Working through a greasy, lysine-rich helical site with a small helical binder

The difficulty with this site is that it is greasy and positively charged at once. Leucines and isoleucines on the target's helices offer something to pack against, but lysines sit among them, and a nearby loop exposes backbone that can hydrogen-bond. A binder has to cover the grease, answer the charge and satisfy the polar groups, all with one small surface.

The target is UPF0122 protein DHS57_07065 from Erysipelotrichaceae, possibly one domain of it. The binder is a 93-residue minibinder that makes its contacts mainly through helix 3, helix 4 and the loop between them. The poses and binding effects below are all predictions computed from modelled structures, not measurements.

Target sequence: MQNKTIYINALLDRYGTLLTKKQLHVCNLYYVEDLSLAEIAELESVSRTAIHDIIKRSEQLLLKYENKLKIYESFLKRMKLYKEIKSIGDKEIINLIDKCIDTEI
Starting binder sequence: SDDARDVLLEFLELLDDETRGAFARLSDEDKDFLFEVLEIRGERAAEKNGLNDDDIDAYEIVPFEQLVRLLARAERQRRDGDRDGDRDRDRDR

Consider R44A/K48F, which was predicted to improve binding over the starting design. Both positions are on the binder's helix 3, and neither side chain had a steady target contact. Afterwards A44 packed on the target's R57, and F48 on V46 and I54. Swapping a charged chain for an aromatic one probably suits that greasy patch, but the pose also shifted, so the credit stays shared. Both substitutions were carried forward.

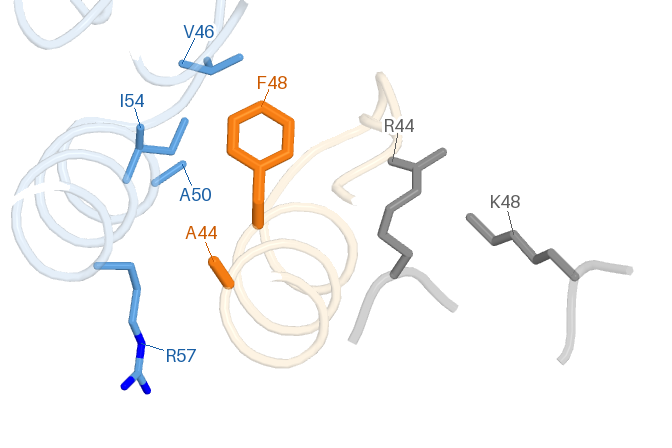
Close-up of R44A and K48F, with the old binder laid onto the new pose: old side chains gray, new ones orange, and target residues V46, A50, I54 and R57 blue. The close-ups each come from a single predicted structure, whose polar contacts are dashed; the discussion ignores those that don't recur across predictions.

Next, I40A, also on helix 3: the predicted effect was strongly unfavorable for binding. I40 had packed on the target's Q60, L61 and K64, and A40 reached nothing steadily. The likely reason is size, since alanine is too small to replace that packing. The substitution was dropped.

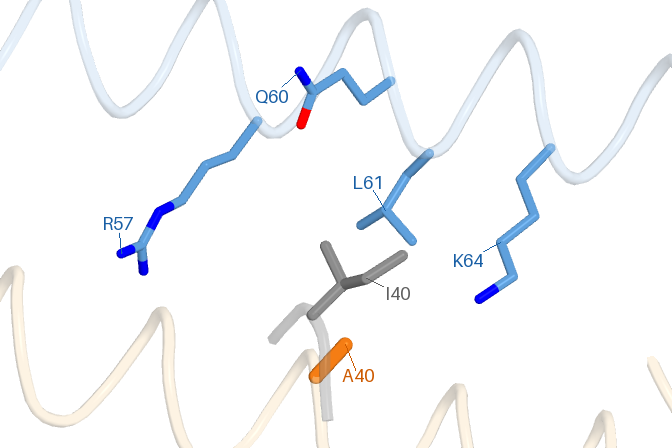
Close-up of I40A, with target residues R57, Q60, L61 and K64.

Binding-wise, the R41L/E43W mutant was predicted to be impaired. On helix 3, R41 had hydrogen-bonded to the backbone of the target's L18 and to Y65, while L41 only packed on L61. E43 gave up a salt bridge with R57, and W43 packed on that arginine instead. Lost polar and charged contacts may explain the drop, but this pair can't say which change mattered more. Neither was kept.

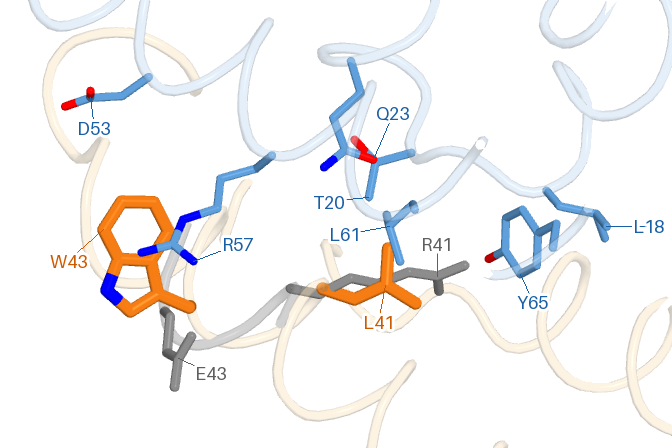
Close-up of R41L and E43W, with target residues L18, T20, Q23, D53, R57, L61 and Y65.

The effect of E60Q on binding, judged against the working design, was a predicted reduction. E60 sits in the loop before helix 4, where it packed on the target's T20 and K21 and hydrogen-bonded to the backbone of K21. Q60 held none of this. Glutamine is polar but uncharged, so it is probably a weaker partner beside a lysine. E60 stayed.

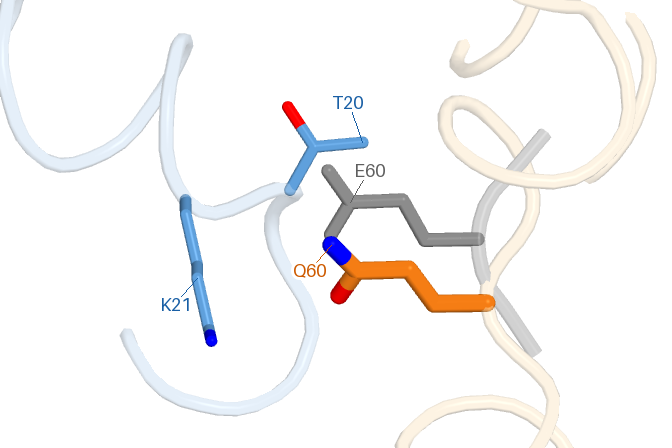
Close-up of E60Q, with target residues T20 and K21.

Consider A58T/Q66D, which was predicted to worsen binding. Position 58, in the loop, hardly met T20 either way. Q66, on helix 4, had hydrogen-bonded to the target's T17, and D66 made only slight contact with T17 and L18. The shorter, charged aspartate may be the problem, though the two changes were never separated. The working design was left as it was.

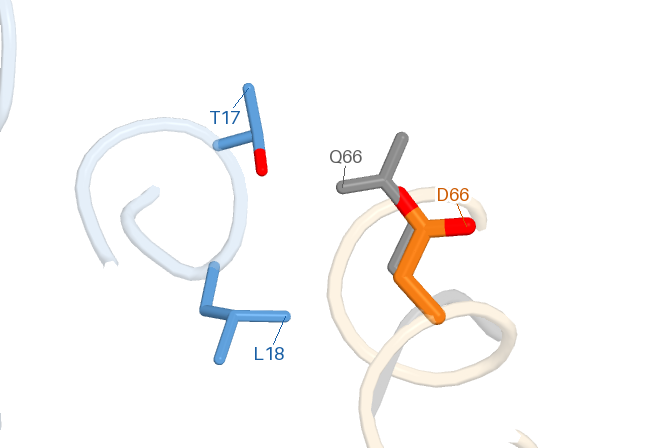
Close-up of Q66D, with target residues T17 and L18.

E43W then came up alone, and its predicted effect was strongly unfavorable for binding. The original E43 formed a salt bridge with the target's R57, and the model could not place W43 reliably. Losing a negative charge opposite an arginine is a plausible cause. Since tryptophan did this unaided, R41L need not have been what hurt the earlier double mutant. E43 remained.

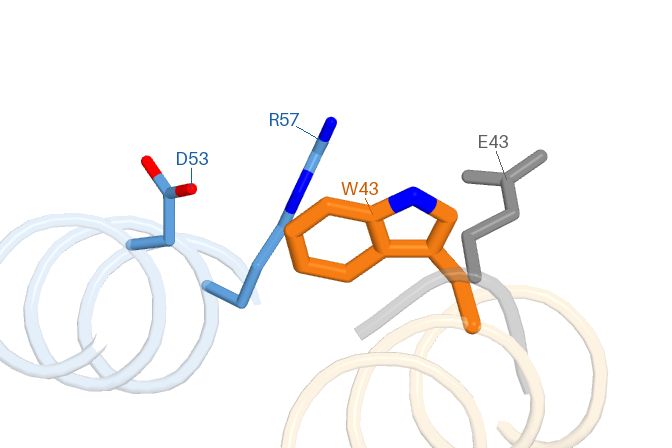
Close-up of E43W, with target residues D53 and R57.

Binding-wise, the P63S mutant was predicted to be improved. P63, on helix 4, had packed on the target's L18 and L19. S63 exchanged that packing for a hydrogen bond to the backbone of T17. Nearby, the binder's D57 gained a salt bridge with K21, and Y59 a hydrogen bond to the backbone of L19. A small polar side chain probably suits this exposed backbone better than proline. S63 joined the working design.

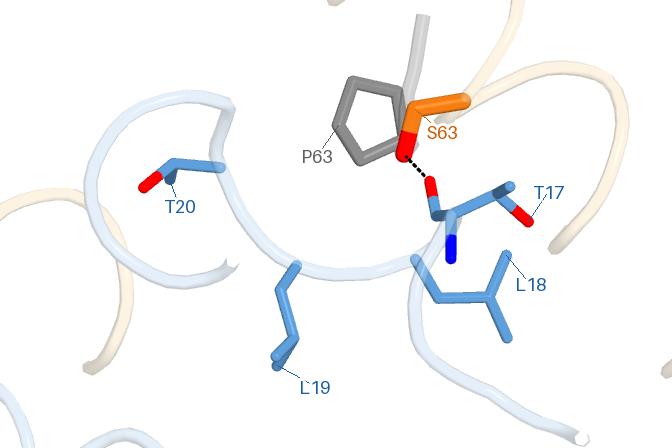
Close-up of P63S, with target residues T17, L18, L19 and T20.

The effect of L67M on binding, judged against the working design, was a large predicted reduction. On helix 4, both the leucine and the methionine packed on the target's L18 and Y65, and E43 even gained packing on R57. The contacts don't explain this result. L67 was retained.

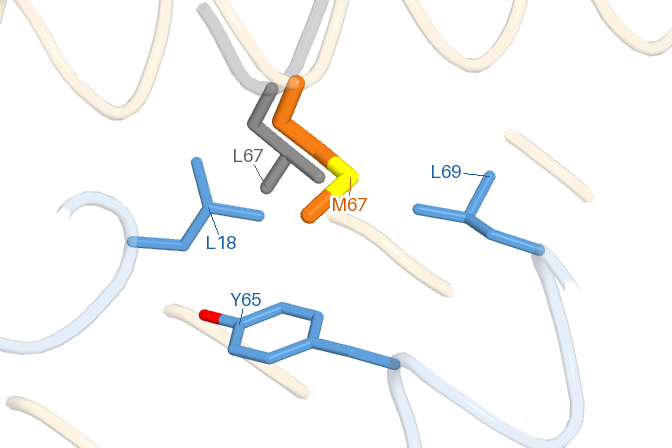
Close-up of L67M, with target residues L18, Y65 and L69.

Consider E60K/L71Q, which was predicted to worsen binding severely. E60 had only light contact with the target's T20 and K21 in this version of the design, and L71, on helix 4, packed on K68. Neither new side chain could be placed reliably. Putting a lysine near K21 invites charge repulsion, and glutamine is less greasy than leucine, but the pair doesn't show which did the damage. Both were discarded.

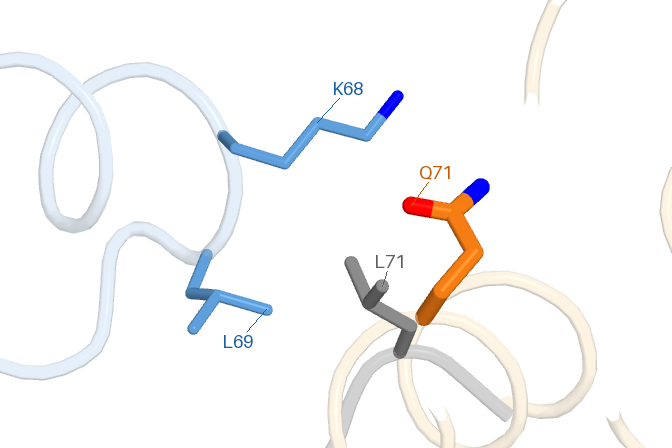
Close-up of L71Q, with the variant laid onto the earlier design's pose and target residues K68 and L69.

For I40Y/Q66F, the predicted effect was again strongly unfavorable for binding. Y40 still packed on the target's Q60, L61 and K64, as I40 had. F66 packed on L18 but lost the hydrogen bond to T17, which a phenylalanine side chain cannot make. That loss is the clearer suspect, though tyrosine's bulk can't be excluded. The working design kept I40 and Q66.

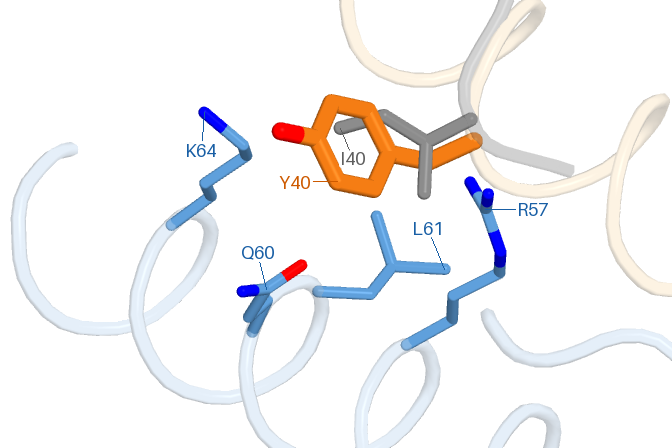
Close-up of I40Y, with target residues R57, Q60, L61 and K64.

Binding-wise, the E29Y/F33L mutant was predicted to be badly impaired. Both residues are on helix 3: E29 formed a salt bridge with the target's K68, and F33 packed on K64, Y65 and K68. Neither replacement had a reliable modelled position. The pair removes a negative charge and an aromatic ring together, and either loss could matter. Neither was adopted.

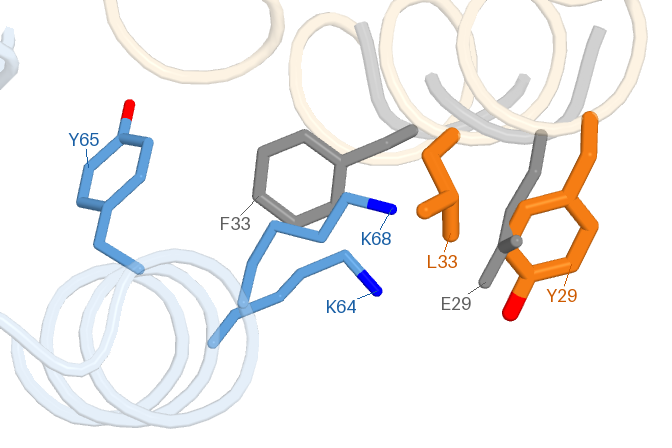
Close-up of F33L and E29Y, with the variant laid onto the earlier design's pose and target residues K64, Y65 and K68.

The effect of F33W on binding, judged against the working design, was a predicted reduction. W33 packed on the same three target residues, K64, Y65 and K68. Elsewhere, though, R41 lost its hydrogen bond to the backbone of L18, and S63 lost its own to the backbone of T17. Perhaps the bulkier ring disturbed the fit around it. F33 stayed in place.

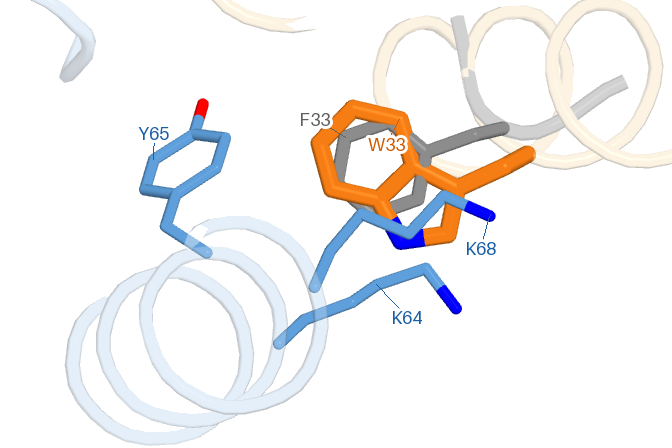
Close-up of F33W, with target residues K64, Y65 and K68.

Consider I40V, which was predicted to worsen binding by a wide margin. V40 kept its packing on the target's L61 but lost Q60 and K64, and R41 lost its hydrogen bond to the backbone of L18. Valine is one carbon smaller than isoleucine, and this spot seems to need the full side chain. I40 was kept.

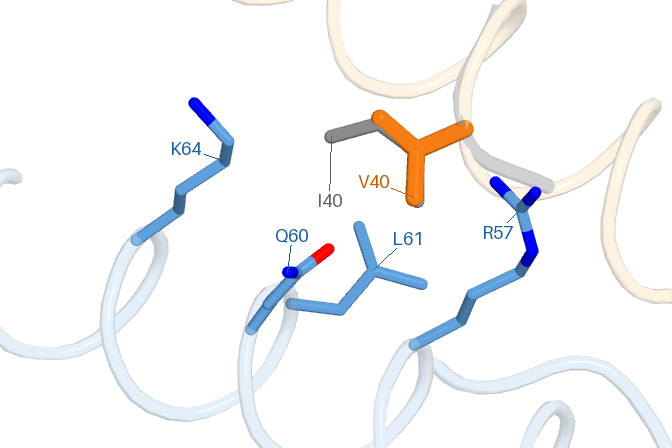
Close-up of I40V, with target residues R57, Q60, L61 and K64.

For E29V, the predicted effect was about neutral for binding. V29 only grazed the target's K68, so the salt bridge was gone, but so was a nearby clash of like charges between the binder's R78 and K68. Those two losses may have offset each other. With no gain to carry forward, E29 remained.

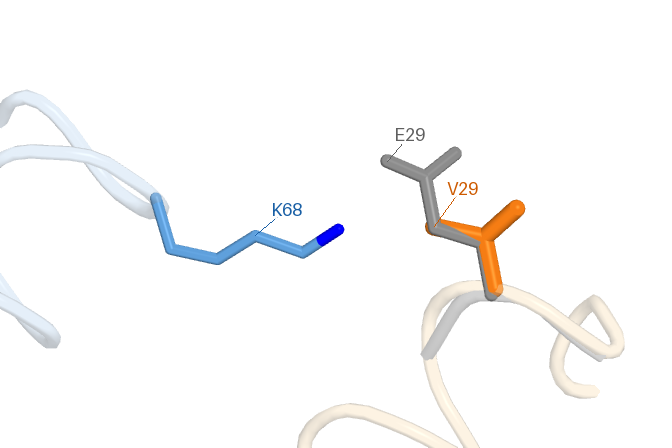
Close-up of E29V, with target residue K68.

Binding-wise, the R41Q/E47A mutant was predicted to be improved. Q41 kept the hydrogen bond to the backbone of the target's L18 and added one to Q23. E47 had a salt bridge with R57 but also sat near the like-charged D53, and A47 touched nothing steadily. In the loop, D55 gained a salt bridge with K22. Glutamine's polarity seems to suit position 41, but the credit is shared. Both substitutions entered the working design.

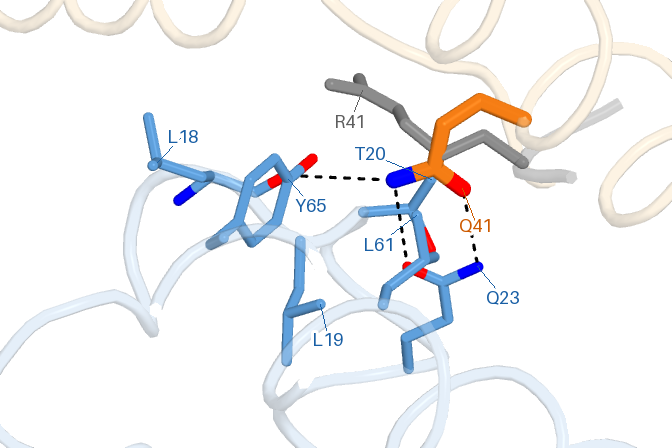
Close-up of R41Q, with target residues L18, L19, T20, Q23, L61 and Y65.

The effect of Q66L on binding, judged against the working design, was a large predicted reduction. L66 still packed on the target's L18 but lost the hydrogen bond to T17. The pose shifted, and D57 lost its contacts with T20 and its packing on K22. A purely greasy side chain probably can't satisfy this polar spot. Q66 stayed.

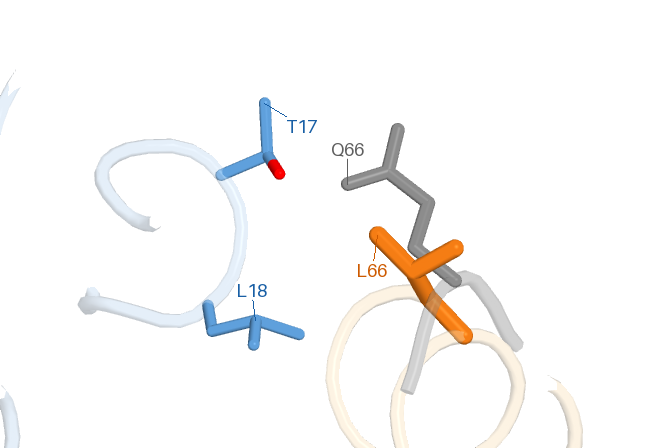
Close-up of Q66L, with target residues T17 and L18.

That leaves the R41Q/E47A mutant as the best design overall. It carries R41Q, R44A, E47A, K48F and P63S relative to the start, and is predicted to bind far better than the starting design.

Final binder sequence: SDDARDVLLEFLELLDDETRGAFARLSDEDKDFLFEVLEIQGEAAAAFNGLNDDDIDAYEIVSFEQLVRLLARAERQRRDGDRDGDRDRDRDR

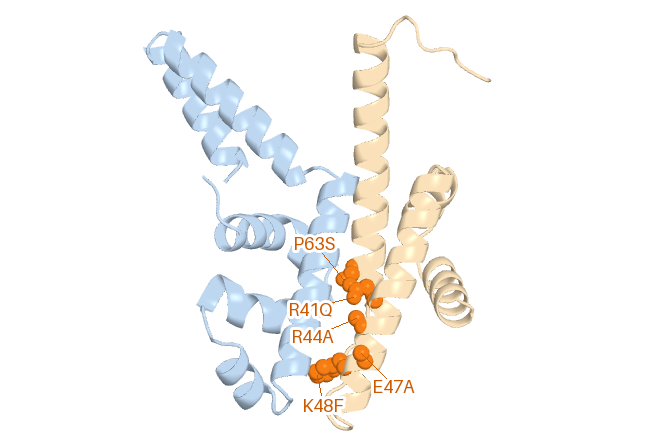
The whole final complex, with the target pale blue, the binder pale orange, and the side chains that differ from the start shown as orange spheres.

So what does this target want from a binder? The predictions favor a greasy core on helix 3 with exact shapes. Position 40 wants isoleucine: alanine and valine both fell far short, and tyrosine failed alongside Q66F. Position 33 favors phenylalanine over tryptophan, and leucine did badly there in a double mutant. On helix 4, keep L67, since even methionine was costly for reasons the contacts don't show. F48 looks useful against V46 and I54, though it was only tested with R44A.

Around that core, the predictions favor polar groups matched to their partners. Position 66 wants a neutral side chain that can hydrogen-bond to T17. Leucine failed there alone, and phenylalanine and aspartate failed in pairs. Serine at 63 beat proline, and glutamine at 41 looks good, with the doubt that E47A came with it. Keep E60 near K21, as glutamine was worse and lysine failed in a pair. Avoid tryptophan at 43. Not every salt bridge earns its place, though: E29 could become valine at little predicted cost.